# Designing a minibinder for a thioesterase domain-containing protein

Target, a thioesterase domain-containing protein from Sandaracinus amylolyticus: MDDLLASSRFASWLGLRIVSRSDGACRIELPIRDEHANTRGIAHGGVIASLIDTAAGAAIALQPSIDGQGVVTVSLATSYLAPAQVGDVLVAEARRRSGGKRVVVCEVEVTSTKGDAIATALVTLAAAKPV

Starting binder: SLESEVAEVIRHIAEVFGNNPAVIIFELEMLEEFYDPDEYPAVGDIIRRALRRLRRKLRRQLRRAAS

Backbone model:
């Protein structure tokens, strides 16, 4: 069981499944269901963006935090390359590429198990500030 | 340091989106919004300098596209 996804109601509701995690990397799968798609069976771009954001956050969730702060997404830049359809299984691969303990950039690639390139993204994340 | 991390992140963003200053500007504006300049003046200076250069570059590109 993956404690990160078990503690996230949004990730569980969406159906995300962590396949692997390592230092600064994460692979997540998402089987596309009817609930993710429009009436033509094409997954909403927001579902793809949610997969991307979660993969980026999971890739850095194992990094030590200096003061135990959470991580927030500052920006998410996505290029959608091809549609995803109900029945597809999407795979997001996130890798930390730059930054350090307080601000990082992750690159995320989304493919289908059929071999299609679905999306590519750059996600900037930062340590949450105290309130 | 946070300053060095922000500088590294800005360089990486610029490398990824190199020929599209509008996209880089958007990314850096998100960073600017996140870091309050009263709390992070050095970080704010780094971001503002990068934004000034990018905005000049974008204006030059738009002039060339319009001519």
């Amino acid at each position: 069981m993956d404690d990160l996804l078990a503690s996230s109601r949004f990730a569980s509701w969406l159906g995300l499944r962590i396949v692997s995690r390592s230092d600064g990397a994460c692979r997540i799968e998402l089987p596309i269901r009817d609930e993710h798609a429009n009436t033509r069976g094409i997954a909403h771009g927001g579902v793809i963006a949610s997969l991307i954001d979660t993969a980026a956050g999971a890739a850095i969730a194992l990094q030590p935090s200096i003061d135990g702060q959470g991580v927030v997404t500052v920006s998410l830049a996505t290029s959608y390359l091809a549609p995803a359809q109900v029945g597809d299984v999407l795979v997001a691969e996130a890798r930390r590429r730059s930054g350090g303990k307080r601000v990082v950039v992750c690159e995320v690639e989304v493919t289908s198990t059929k071999g299609d390139a679905i999306a590519t993204a750059l996600v900037t994340l930062a340590a949450a500030k105290p309130v | 340091s946070l300053e060095s991390e922000v500088a590294e992140v800005i360089r990486h963003i610029a490398e990824v989106f190199g020929n599209n200053p509008a996209v880089i500007i958007f990314e850096l504006e998100m960073l600017e919004e996140f870091y309050d300049p009263d709390e992070y003046p050095a970080v704010g200076d780094i971001i503002r300098r990068a934004l000034r250069r990018l905005r000049r570059k974008l204006r030059r590109q738009l002039r060339r596209a319009a001519s």

All structures and binding changes here are computed predictions, not experimental observations.

## Helix 2 and the target's strands

Problem: Could you tell me whether mutating the binder from E to K at position 27 and F to Y at position 34 is likely to hurt binding?

Solution: Yes, predicted binding falls sharply, so the starting design remains the parent. Its E27 hydrogen-bonds to target S75, while F34 rests against target V72, V74, A126 and K129. The mutant cannot be placed reliably, leaving the cause unclear.

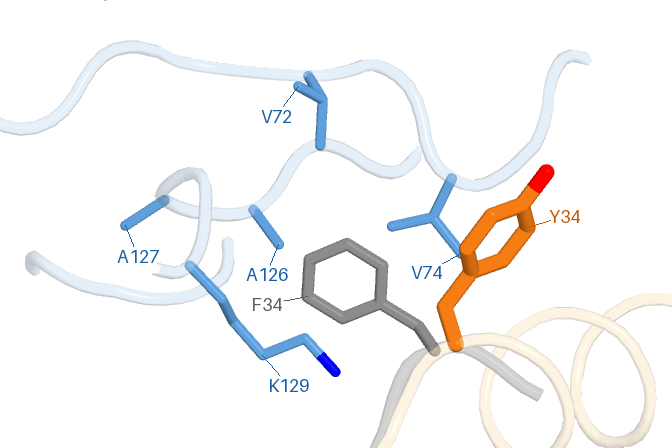
F to Y at position 34 (old side chain gray, new orange), overlaid on the parent's pose near target V72, V74, A126 and K129 (blue). These views use one predicted model apiece and draw its polar contacts as dashes; some don't hold up in repeat predictions, and the text doesn't count them.

Problem: Is M to A at position 30 an improvement over the parent?

Solution: Yes, a predicted improvement, and this design becomes the parent. M30 lies against target V74 and S75, which alanine only grazes. A smaller side chain may let the binder settle better, and its E8 gains a hydrogen bond to the target's G99 backbone.

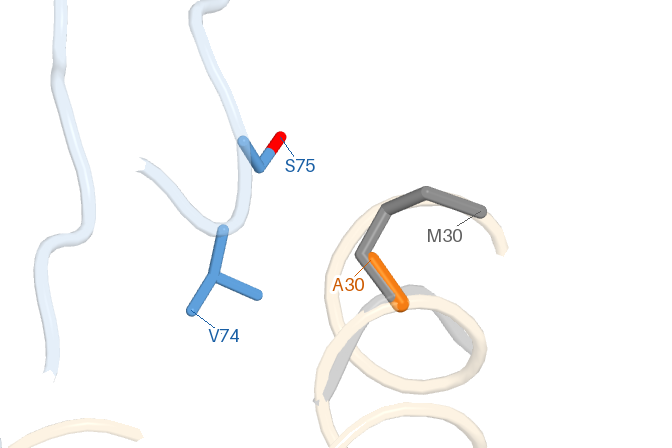
M to A at position 30, beside target V74 and S75.

## Helix 1 near target S98

Problem: If E to S at position 8 were the only change, would binding stay the same?

Solution: Yes, about the same in the prediction, and the parent stays. Serine keeps the bond to target G99 but gives up contact with target S98, suggesting that glutamate's length and charge matter little.

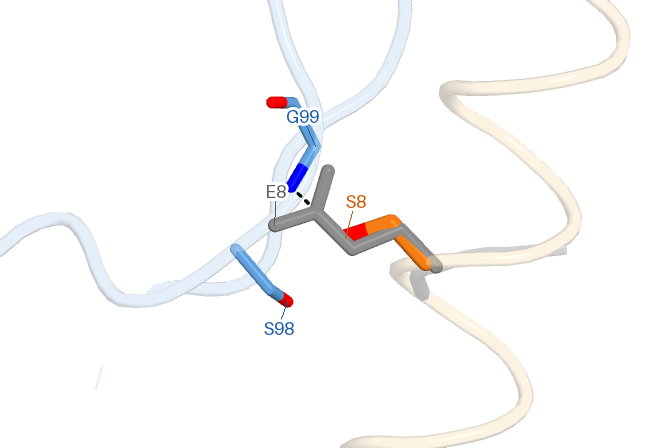
E to S at position 8, with target S98 and G99.

Problem: How would you characterise the effect of H to T at position 12?

Solution: Favourable: predicted binding improves, giving a new parent. Threonine loses histidine's contacts with target E107, but still touches target R97, S98 and V105 and hydrogen-bonds to S98. Binder E15 gains a salt bridge with R97, perhaps because the compact threonine leaves room.

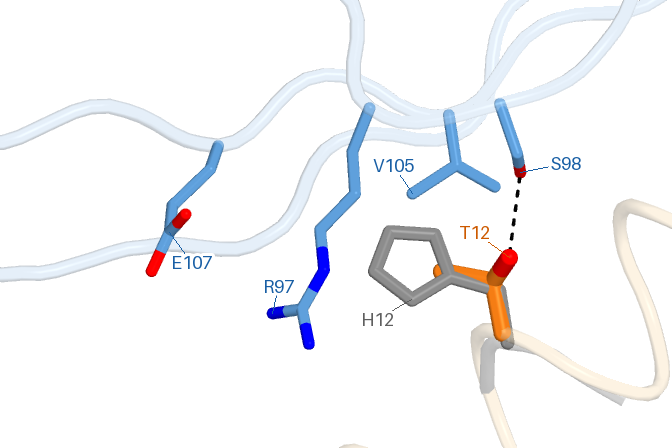
H to T at position 12, among target R97, S98, V105 and E107.

## The helices along target V74 and S98

Problem: Is A to L at position 30 likely to hurt the interaction?

Solution: Yes, it likely does, so alanine stays. Leucine presses against target S75, which alanine only brushes. Like methionine, it may be too bulky for this spot.

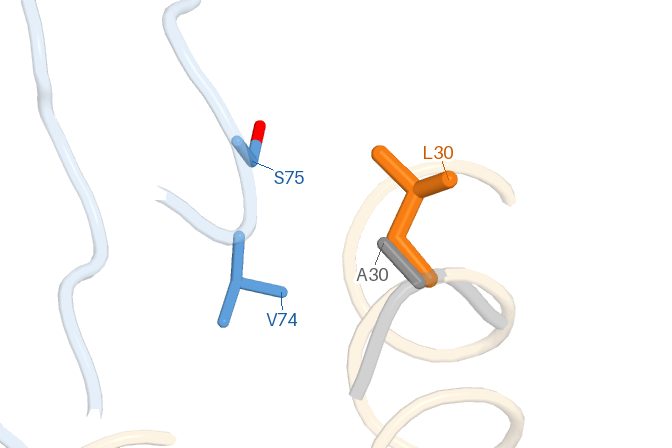
A to L at position 30, beside target V74 and S75.

Problem: Does A to T at position 30 improve on the parent?

Solution: No, it is a predicted step backward and is dropped. Threonine meets target V74 more fully, but binder I13 loses contact with target V105. Even a small branched side chain seems to disturb the fit.

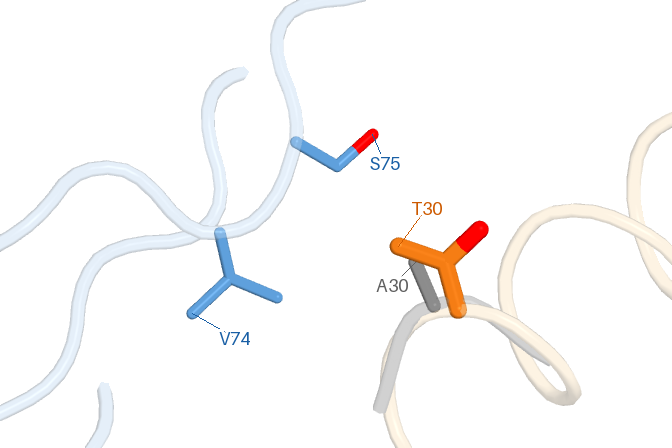
A to T at position 30, beside target V74 and S75.

Problem: With T12 now in the parent, would E to S at position 8 leave binding unchanged?

Solution: Yes, predicted binding is again similar, and E8 stays. A hydrogen bond from serine's backbone to target S98 replaces glutamate's contact there. Binder T12 and I13 lose some packing at no evident cost.

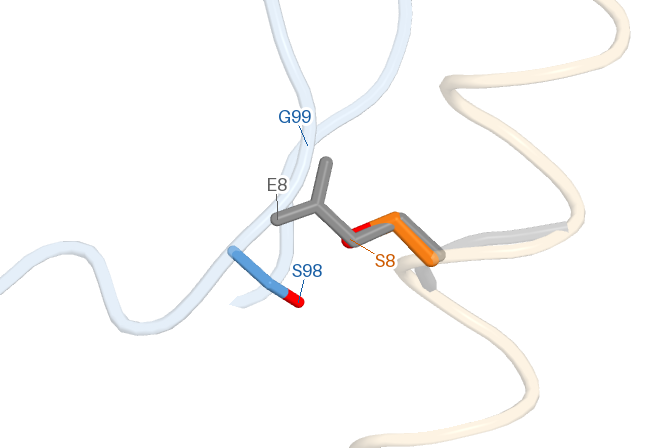
E to S at position 8, near target S98 and G99.

Problem: What is the effect of L to E at position 31 with F to Q at position 34?

Solution: Strongly unfavourable: predicted binding suffers badly, and neither mutation is kept. In the parent, L31 skims target V74, V103 and T124, and F34 covers target V72, V74 and A126. No trustworthy pose emerges for the mutant. Polar side chains probably suit this largely nonpolar patch poorly, though their separate effects are unknown.

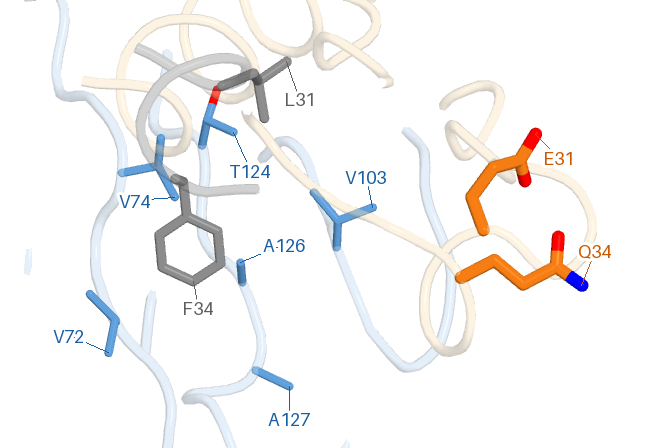
L to E at position 31 and F to Q at position 34, overlaid on the parent's pose near target V72, V74, V103, T124 and A126.

## Around target L122 and the G100 loop

Problem: Would you expect F to L at position 17 with E to Q at position 27 to hurt binding?

Solution: No, the interaction probably stays about the same, and the parent stands. Leucine takes over phenylalanine's contact with target L122, and glutamine preserves the hydrogen bond to target S75. That bond apparently needs no negative charge.

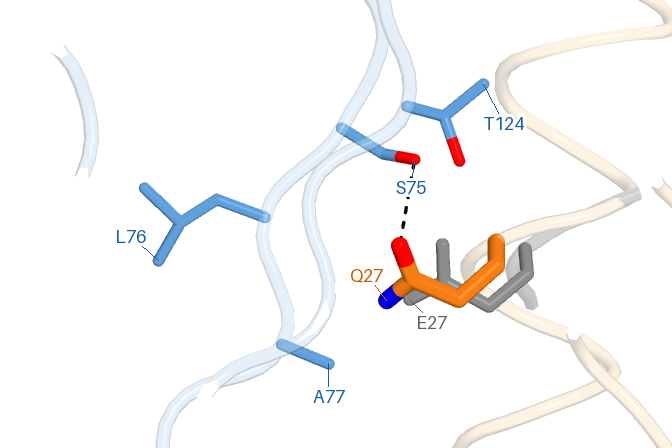
E to Q at position 27, near target S75, A77 and T124.

Problem: Is E to D at position 5 with E to V at position 27 an improvement?

Solution: No, it is a large predicted step backward, with no dependable pose, and is discarded. The parent's E5 hydrogen-bonds to the backbone of target K101, R102 and V103. Aspartate may be too short to do so, and valine's side chain cannot replace E27's bond to target S75. Either could be responsible.

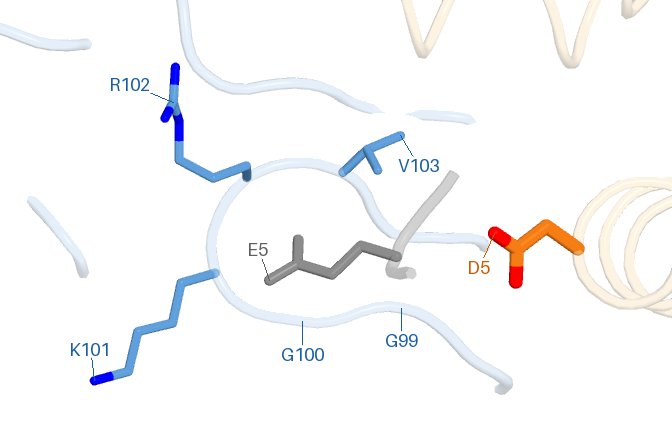
E to D at position 5, overlaid on the parent's pose beside target G100, K101, R102 and V103.

Problem: If F to L at position 17 and D to P at position 36 were the only differences, would binding stay the same?

Solution: No, it is predicted to increase, and this design becomes the parent. L17 keeps the contact with target L122, now joined by binder I13. P36, like aspartate, hardly reaches target K129, though binder F34 regains contact there. Proline may stiffen the binder's loop, but its contribution is not isolated.

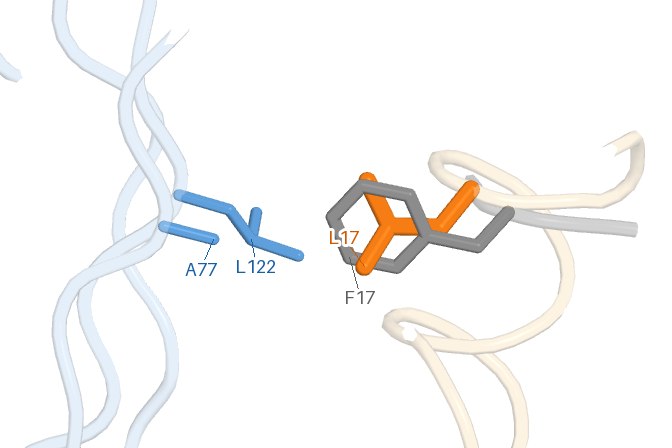
F to L at position 17, with target A77 and L122.

Problem: How would you describe the effect of E to N at position 5 with V to R at position 16?

Solution: Unfavourable: predicted binding weakens, so the parent stays. Asparagine retains the backbone bonds to target R102 and V103 but loses the one to K101. Arginine, like valine, touches target L122 and adds a salt bridge with target E107, yet sits near the like-charged target R97. Shorter reach, repulsion or both may explain the loss.

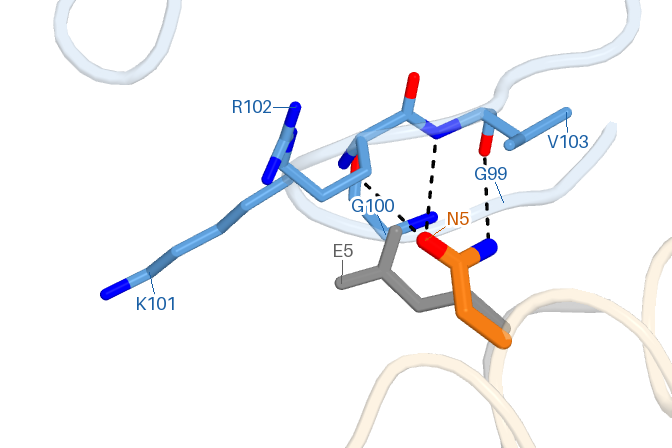
E to N at position 5, beside target G100, K101, R102 and V103.

Problem: Are E to Q at position 8 and V to H at position 9 likely to hurt the interaction?

Solution: Yes, the predicted loss is large, and both are dropped. Q8 loses touch with target S98. V9 nestles against target V103, V104 and V105, whereas histidine touches V103 and T124. Since position 8 tolerates serine, the larger, more polar histidine is the likelier cause.

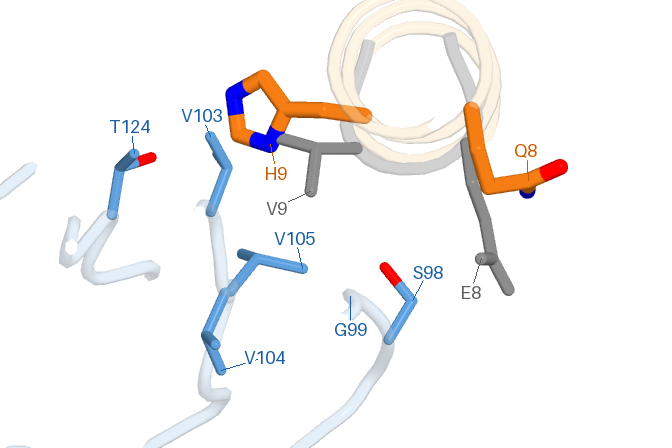
E to Q at position 8 and V to H at position 9, near target S98, V103, V104, V105 and T124.

Problem: Do L to F at position 2 and L to R at position 17 improve on the parent?

Solution: No, predicted binding declines, and the parent stays. F2 keeps leucine's contact with target R102. R17 still touches target L122 and adds a hydrogen bond to the target's A77 backbone, but binder E27 loses its bond to target S75. That exchange may be costly, though F2 could also contribute.

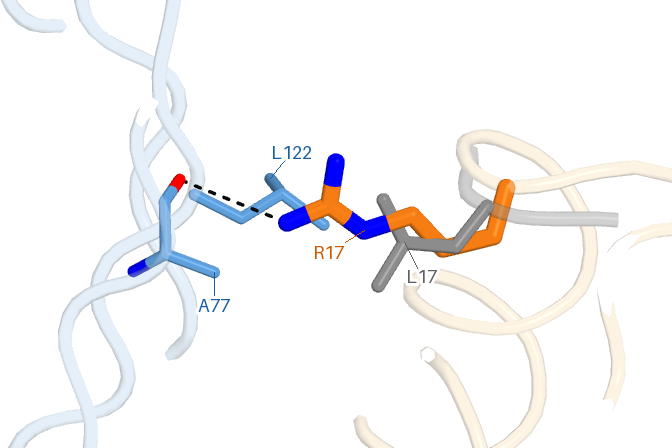
L to R at position 17, with target A77 and L122.

## Helices 2 and 3

Problem: In the present parent, would E to K at position 27 with F to Y at position 34 leave binding unchanged?

Solution: No, predicted binding increases, giving a new parent. Lysine keeps the bond to target S75, adds hydrogen bonds to target T124 and the L122 backbone, and leans against L122. Tyrosine preserves phenylalanine's contacts and adds hydrogen bonds to the backbone of target A127 and K129. This same pair fares badly in the starting design, so its value appears to depend on some of the intervening mutations: T12, L17, A30 and P36.

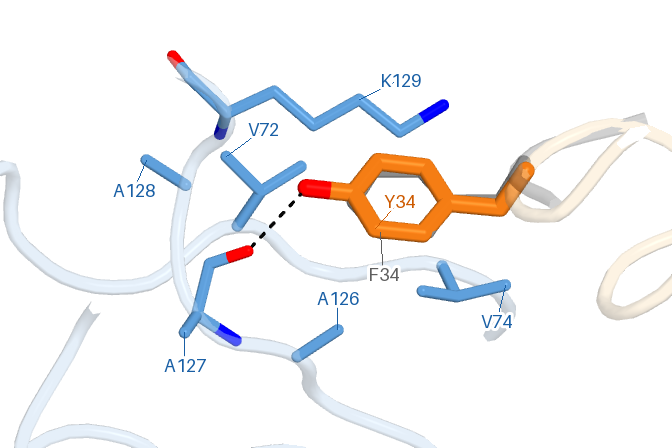
F to Y at position 34, among target V72, V74, A126, A127 and K129.

Problem: What is the effect of L to A at position 54 with A to G at position 66?

Solution: Favourable: predicted binding improves, and both are kept. Neither helix 3 position has lasting contact with the target before or after, so the contacts do not explain the gain.

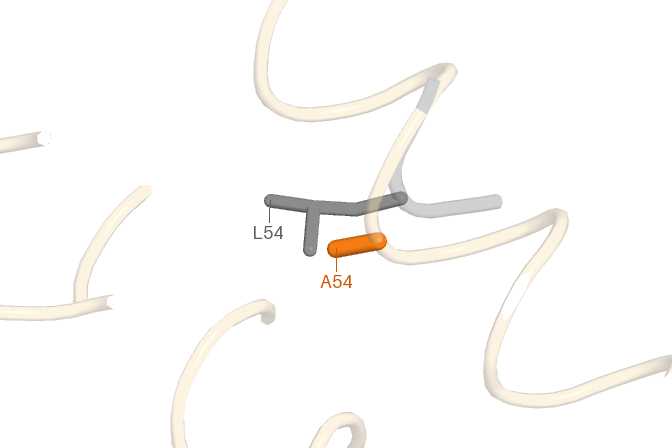
L to A at position 54, with no target residue close enough to show.

## What the predictions favour

This last design is the best overall, with a confidently modelled interface and far better predicted binding than the start.

Final binder: SLESEVAEVIRTIAEVLGNNPAVIIFKLEALEEYYPPDEYPAVGDIIRRALRRARRKLRRQLRRAGS

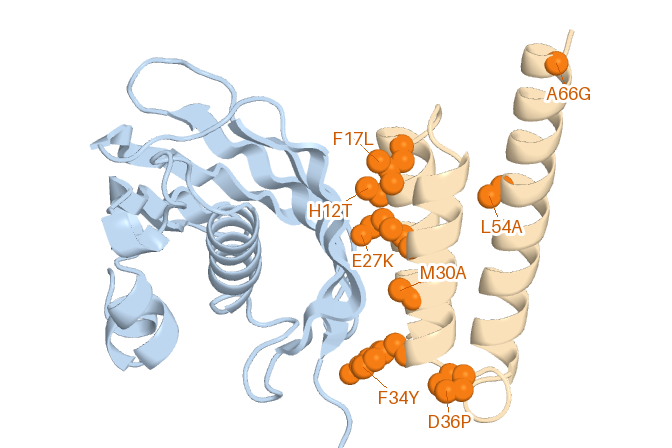
The final complex, with the target pale blue, the binder pale orange and mutated side chains as orange spheres.

On helix 1, the predictions favour E5 reaching the target's K101 to V103 backbone, a small nonpolar V9 against target V103 to V105, and a compact, polar T12 beside target S98. Nonpolar V16 and L17 cover target L122, while position 8 accepts glutamate or serine.

On helix 2, they favour alanine at position 30, nonpolar L31, and an aromatic ring at position 34 over target V72, V74 and A126. Position 27 appears to want a hydrogen-bonding partner for target S75. K27 with Y34 extends the hydrogen bonding, but that pair helps only in the later parent.

The predictions argue against anything larger than alanine at position 30. On evidence from paired mutations, they also discourage shortening E5, placing histidine at 9 or arginine at 16 or 17, and swapping L31 and the ring at 34 for glutamate and glutamine.